Single-residue replacements in a minibinder against a Chitinivorax DUF3617 family protein

Target, a DUF3617 family protein from Chitinivorax (possibly one domain of it): MLKYVMWCLLSAASASAVAGVQAGQWEFTVKNEMEGLPPSQHPLKLNKCIAAEDVDNLLKIVPMVPGATPDSCEVANRKDVAGKATFTLNCIGYPKVSAEGAAQLGATSVSGNTKAVLDSNTYKKNLNQTYTGKRMGDCK

Starting design, an 82-residue minibinder: MKIILFKGPKSSSKEEVEKAAKKFGLTKKETEIAKLLMSFAPSEGEIYKEDDVITFKFKDYDGNTLVYTYDIKDGKYTEYVE

The site combined the target's strand residues Asn32, Met34 and Leu44 to Lys48 with loops around Gly36 to Gln41, Pro66 to Pro70, Tyr94 and Tyr123. In the starting design, binder helix 2 lay against the target's Met34, Leu37, Pro66 and Tyr123, while binder strands 4 and 5 ran along the target from Pro38 to Asn47. All structures and binding effects described here were computational predictions, not measurements. Each replacement was made in the current lead, the best binder up to that point, and judged against it.

Trial 1. The predicted affinity of the Ile4 to Phe variant for the target was essentially maintained. Neither side chain made a steady target contact from this position in strand 1. Binder Leu36 lost its packing against target Met34, at no evident cost. The starting design remained the current lead.

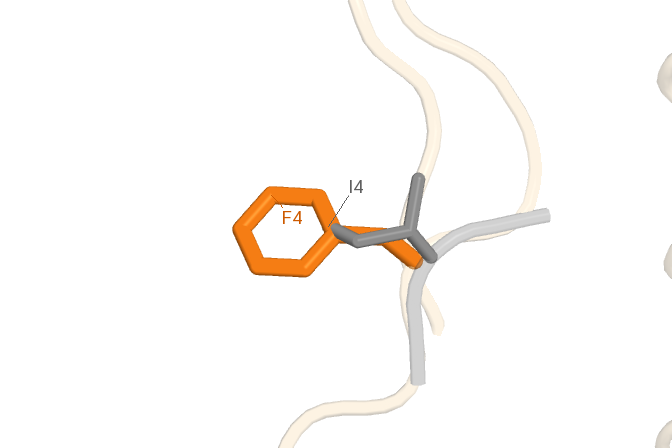
Ile4 to Phe, with the old side chain in gray and the new one in orange; target residues, blue in the close-ups, are too distant to appear here. Dashes in these pictures mark polar contacts in a single prediction; a bond that most other predictions lack is treated as absent in the text.

Trial 2. Following Phe40 to Leu, computed affinity increased relative to the current lead. In helix 2, phenylalanine had packed against the target's Met34, Leu37 and Pro66 and formed a backbone-to-backbone hydrogen bond with its Gly67. Leucine kept all of these except the Leu37 contact, and binder Val81 also left target Leu46. The gain therefore came despite lost contacts, possibly because a smaller, still nonpolar side chain fitted this hydrophobic patch more comfortably than a rigid ring. Leu40 was carried forward.

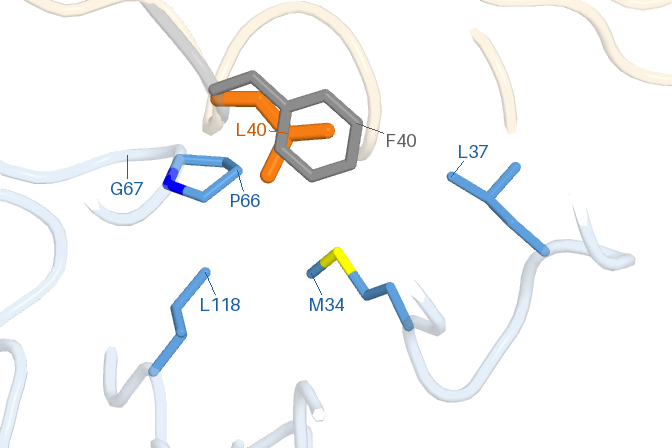
Phe40 to Leu, shown with target Met34, Leu37, Pro66, Gly67 and Leu118.

Trial 3. Per the model, binding after Tyr61 to Glu moved downward. This loop residue rested on target Pro70 both before and after. An aromatic ring offers proline a broad, flat face, which glutamate probably could not match, and the new negative charge may have been unwelcome near target Asp71. Tyr61 was retained.

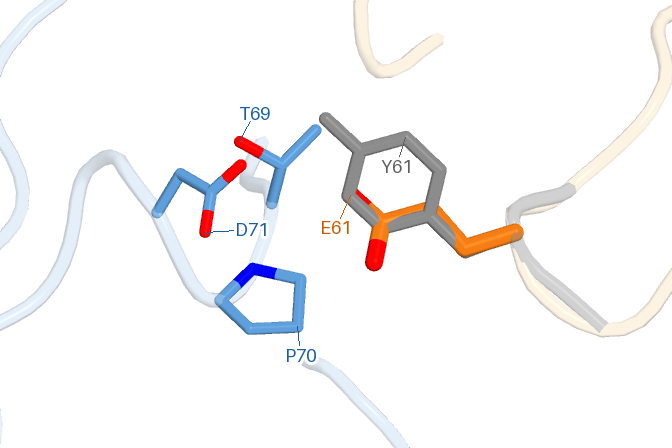
Tyr61 to Glu, shown with target Thr69, Pro70 and Asp71.

Trial 4. Leu37 to Gln was predicted to be detrimental to binding. The binder's Leu37, in helix 2, had packed against the target's own Leu37, whereas glutamine made no steady target contact. The polar amide was presumably a poor partner for a leucine, and the replacement was discarded.

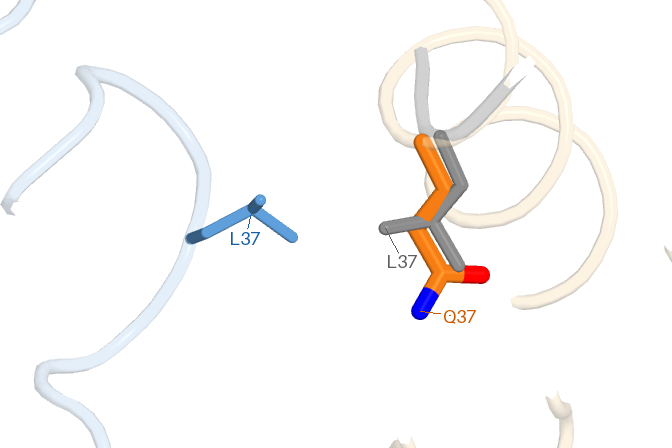
Binder Leu37 to Gln, shown with target Leu37.

Trial 5. The Glu79 to Asn variant's modelled affinity decreased. From strand 5, glutamate had reached target Asn32 with a hydrogen bond and packed against target Ser40 and Leu44. Asparagine kept the Leu44 contact and the backbone hydrogen bond to Ser40, and added another bond to that serine, but lost the Asn32 bond and the Ser40 packing. Binder Tyr70 gained contact with target Leu37. The shorter, uncharged side chain apparently could not make up for the lost reach, so Glu79 stayed.

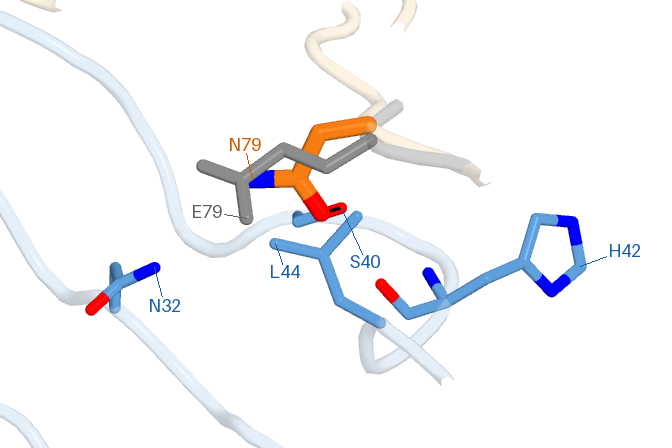
Glu79 to Asn, shown with target Asn32, Ser40, His42 and Leu44.

Trial 6. With the current lead as reference, predicted affinity following Thr78 to Asn increased. Threonine, also in strand 5, had only grazed the target's Ser40 and Gln41. Asparagine packed against Gln41 and hydrogen-bonded to it. An amide can both donate and accept hydrogen bonds, which suits a glutamine partner, and this new interaction was the likely source of the gain. The current lead now carried Leu40 and Asn78.

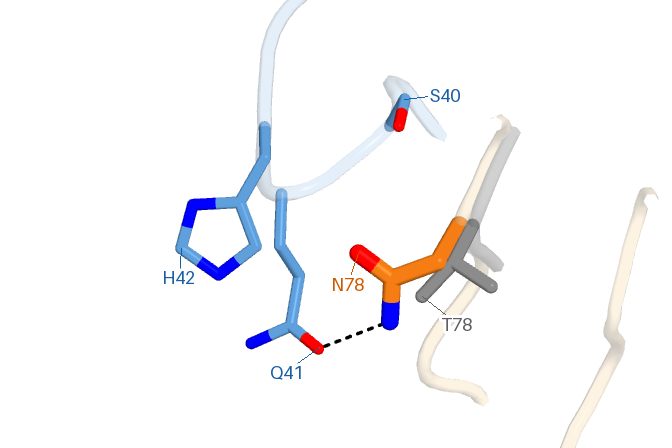
Thr78 to Asn, shown with target Ser40, Gln41 and His42.

Trial 7. Modelled binding fell after Pro9 to Gln. Neither residue steadily touched the target from strand 1, but contacts shifted elsewhere. Binder Lys14 left target Thr122, binder Leu36 exchanged target Tyr123 for Lys125, and binder Pro42 left target Pro70, while Pro42 and Tyr61 of the binder picked up target Thr69. Proline restricts the backbone and may have helped to position the adjoining part of the binder, although any such effect was indirect. Pro9 was kept.

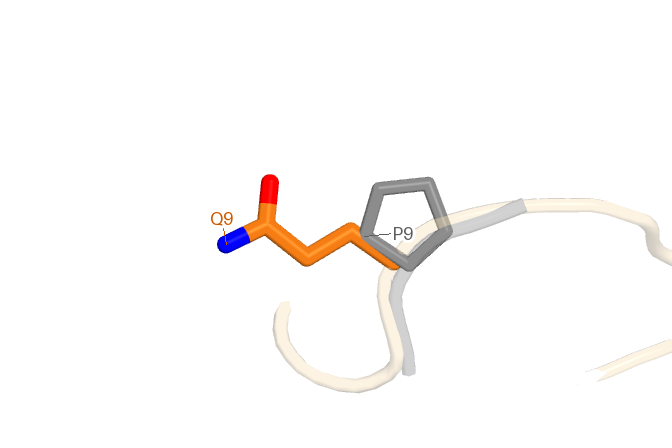
Pro9 to Gln, with no target residue near enough to be drawn.

Trial 8. Applied to this binder, Lys76 to Asp was predicted to impair binding. Both residues packed against target Gln41 from strand 5, but the variant lost the contacts of binder Lys14 with target Thr122 and binder Pro42 with target Pro70. Aspartate is short, opposite in charge and poorly suited to strands, any of which might have disturbed the fit; the contacts did not settle which. The current lead was unchanged.

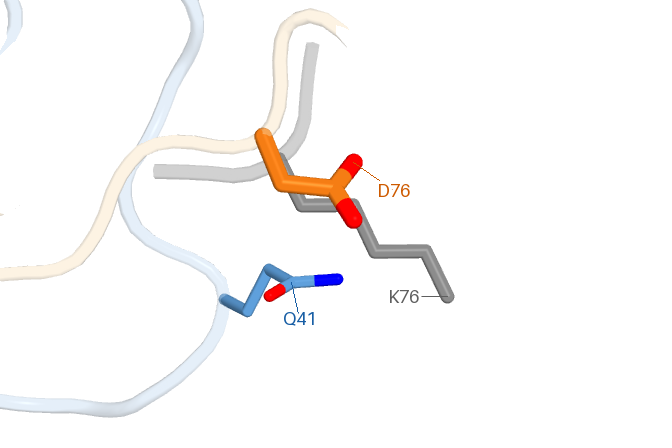
Lys76 to Asp, shown with target Gln41.

Trial 9. The Asp51 to Gly variant's computed affinity was about the same as that of the current lead. This loop position had no steady target contact in either form, consistent with a side chain that contributed little to binding. The replacement was not adopted.

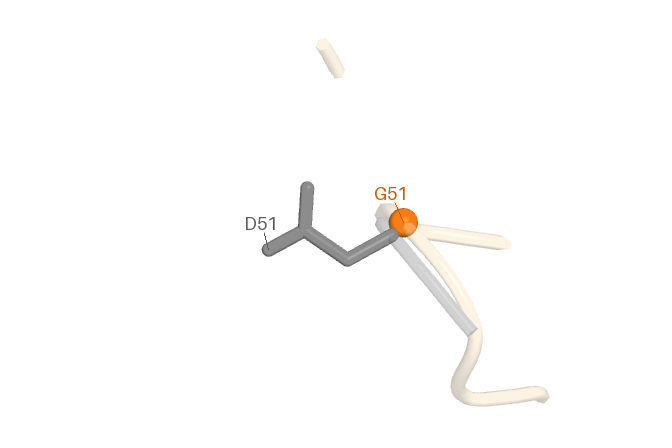
Asp51 to Gly, with no target residue close enough to appear.

Trial 10. Following Leu40 to His, predicted affinity decreased sharply. Histidine preserved the packing on target Met34 and Pro66 and the backbone bond to target Gly67. However, binder Lys10 lost its hydrogen bond to the Gly67 backbone, and target Tyr123 lost both the packing of binder Leu36 and the hydrogen bond from binder Ser39. A polar ring was probably costly to bury here and may have unsettled its neighbors. Leu40 was retained.

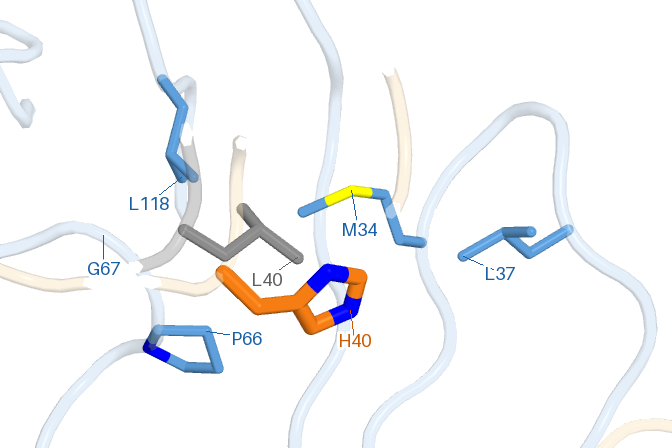
Leu40 to His, shown with target Met34, Leu37, Pro66, Gly67 and Leu118.

Trial 11. Per the model, binding after Gly75 to Lys moved steeply downward. Either residue made only glancing contact with target Pro38 from strand 5. Elsewhere, the binder's Leu36, Leu37 and Pro42 lost their packing on the target's Tyr123, Leu37 and Pro70, respectively, while binder Pro42 and Tyr61 gained contacts with target Thr69. Glycine permits backbone angles that other residues disfavor, so lysine may have strained the binder's fold. Gly75 stayed.

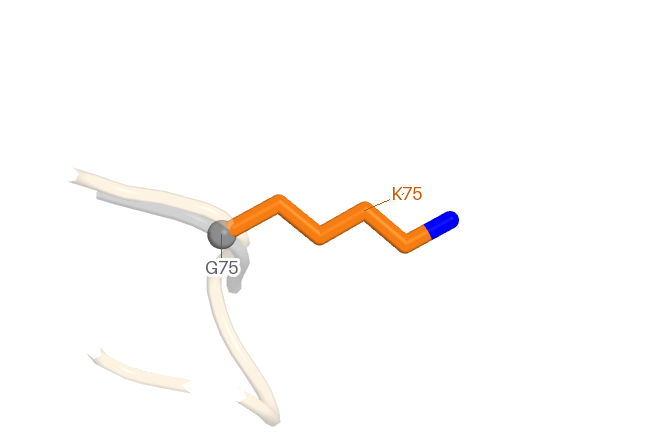
Gly75 to Lys, with no target residue within drawing range.

Trial 12. Ser39 to Val was predicted to be detrimental to binding. Serine, in helix 2, had packed against target Tyr123 and hydrogen-bonded to it. Valine could not form that bond but packed more widely, against target Met34, Pro95, Leu118 and Tyr123. Binder Glu32 took up a hydrogen bond to Tyr123, and binder Leu36 and Tyr61 reached target Lys125 and Thr69. Yet the binder's Leu36, Leu37 and Leu40 lost their respective contacts with the target's Met34, Leu37 and Pro66. The branched side chain appeared to gain packing at its neighbors' expense, and Ser39 was kept.

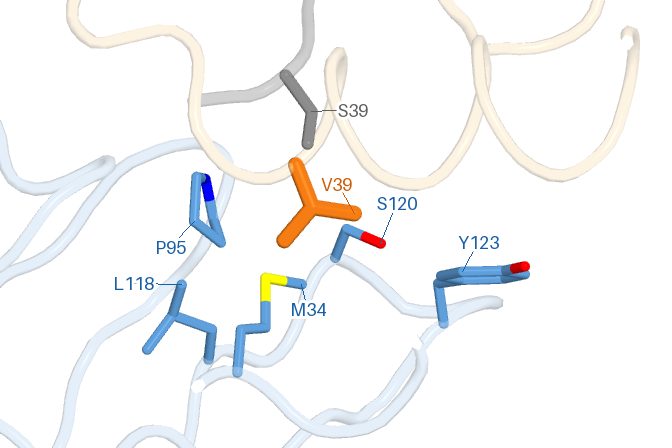
Ser39 to Val, shown with target Met34, Pro95, Leu118, Ser120 and Tyr123.

Trial 13. The Leu36 to Trp variant's expected affinity decreased. Leucine had packed from helix 2 against the target's Met34, Gly36, Leu37 and Tyr123. Tryptophan gave up Gly36 and added target Leu118 and Lys125, while the adjacent binder Leu37 lost its contact with target Leu37. The bulky indole may have kept the helix from seating closely. The replacement was set aside.

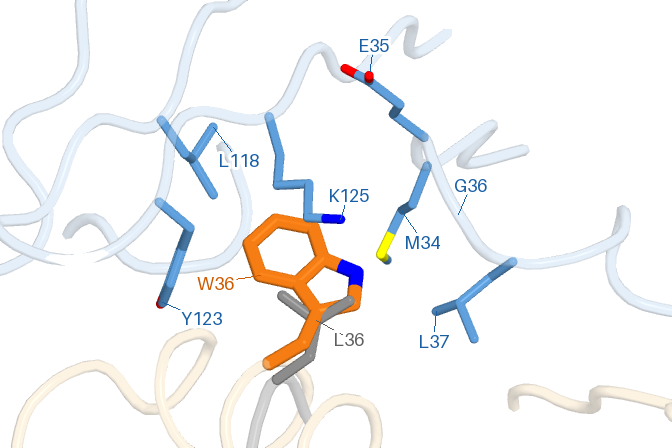
Leu36 to Trp, shown with target Met34, Glu35, Gly36, Leu37, Leu118, Tyr123 and Lys125.

Trial 14. Computed affinity following Leu40 to Asn decreased greatly relative to the current lead. Asparagine maintained leucine's contacts with target Met34, Pro66 and Gly67, but target Tyr123 again lost the Leu36 packing and Ser39 hydrogen bond supplied by the binder. Since asparagine resembles leucine in shape, this result and that for histidine suggested that the position needed nonpolar character, not merely a side chain smaller than phenylalanine. Leu40 remained.

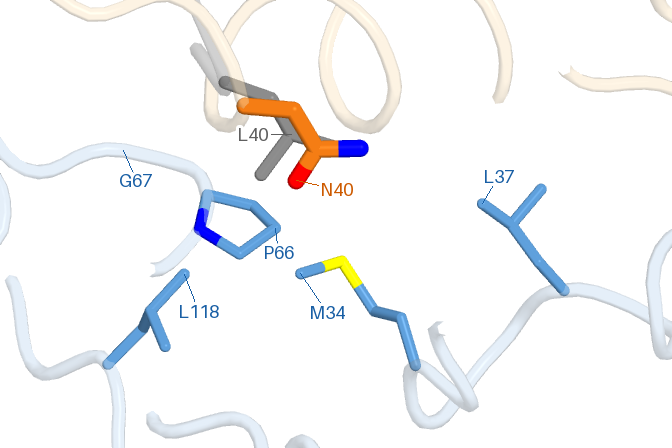
Leu40 to Asn, shown with target Met34, Leu37, Pro66, Gly67 and Leu118.

Trial 15. Modelled binding declined after Pro42 to Asn. Proline, in the loop after helix 2, had packed against target Pro70; asparagine lay instead against target Gly67, Ala68 and Thr69. Binder Leu36 moved from target Tyr123 to Lys125, and the hydrogen bonds from binder Lys10 to target Gly67 and from binder Ser39 to target Tyr123 disappeared. Proline's rigid, nonpolar ring plausibly held this region in place, and it was retained.

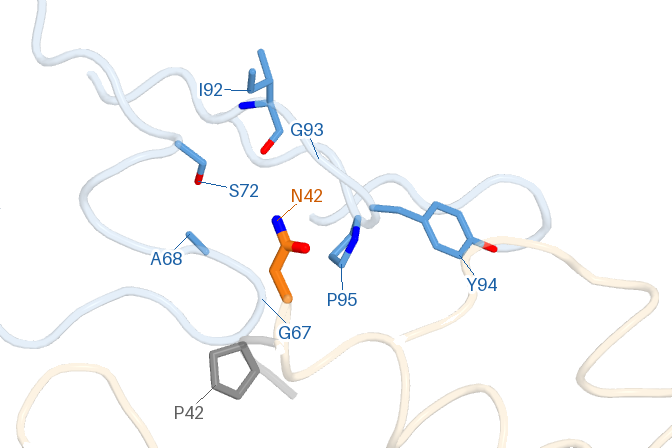
Pro42 to Asn, shown with target Gly67, Ala68, Ser72, Ile92, Gly93, Tyr94 and Pro95.

Trial 16. Applied to this binder, Asp60 to Glu was predicted to be strongly detrimental. Aspartate, in strand 3, had only brushed target Leu46, and glutamate made no steady target contact. Binder Leu36 and Ser39 stopped packing on target Tyr123, Leu36 reached target Lys125, and binder Pro42 left target Pro70. The local contacts did not explain so large an effect; the shorter side chain may have supported the following binder loop, which carried Tyr61 and Asp62. Asp60 was kept.

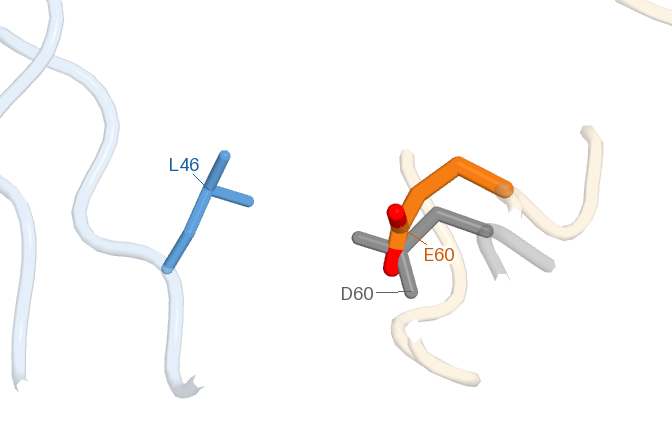
Asp60 to Glu, shown with target Leu46.

The best design overall was that of trial 6, combining Phe40 to Leu with Thr78 to Asn. It was predicted to bind far better than the starting design, with a confidently modelled interface.

Final design: MKIILFKGPKSSSKEEVEKAAKKFGLTKKETEIAKLLMSLAPSEGEIYKEDDVITFKFKDYDGNTLVYTYDIKDGKYNEYVE

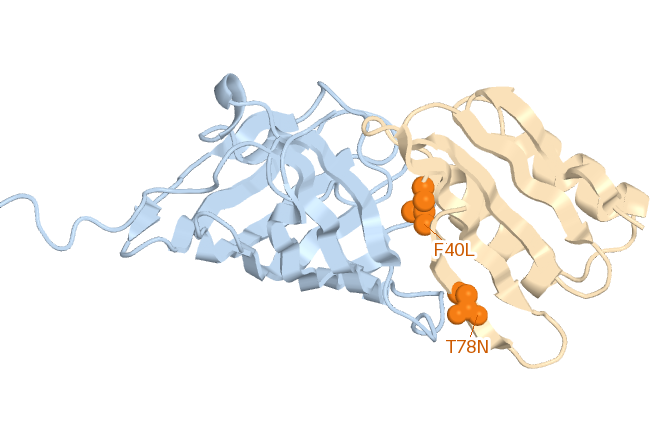
The final complex, with the target in pale blue, the binder in pale orange and the side chains that differ from the starting design as orange spheres.

Against this target, the predictions favored medium-sized nonpolar side chains on binder helix 2: leucines at 36, 37 and 40, which together covered the target's Met34, Leu37 and Pro66. Among them, the small hydroxyl side chain of binder Ser39 suited target Tyr123. Target Pro70 was best served by the rings of binder Pro42 and Tyr61. Along binder strand 5, the predictions favored polar groups of suitable reach, with Asn78 bonding to target Gln41 and Glu79 to target Asn32, and lysine over aspartate at 76.

Other interface residues of the binder persisted but were not varied. Lys10 bonded to the backbone of target Gly67 and Tyr94, Asp62 formed a salt bridge with target Lys48, and Asn64 bonded to the backbone of target Asn47. Binder Leu66 covered target Leu44 and Leu46, and binder Tyr70 and Tyr77 packed on target Pro38, with Tyr77 also pairing its backbone with target Gln41.

The predictions disfavored polar side chains at binder position 37 and especially 40, and added bulk at 36 or 39, even when it touched more of the target. They also favored keeping the binder's Pro9, Asp60 and Gly75, which had little or no target contact but may have maintained the shape of the binding surface.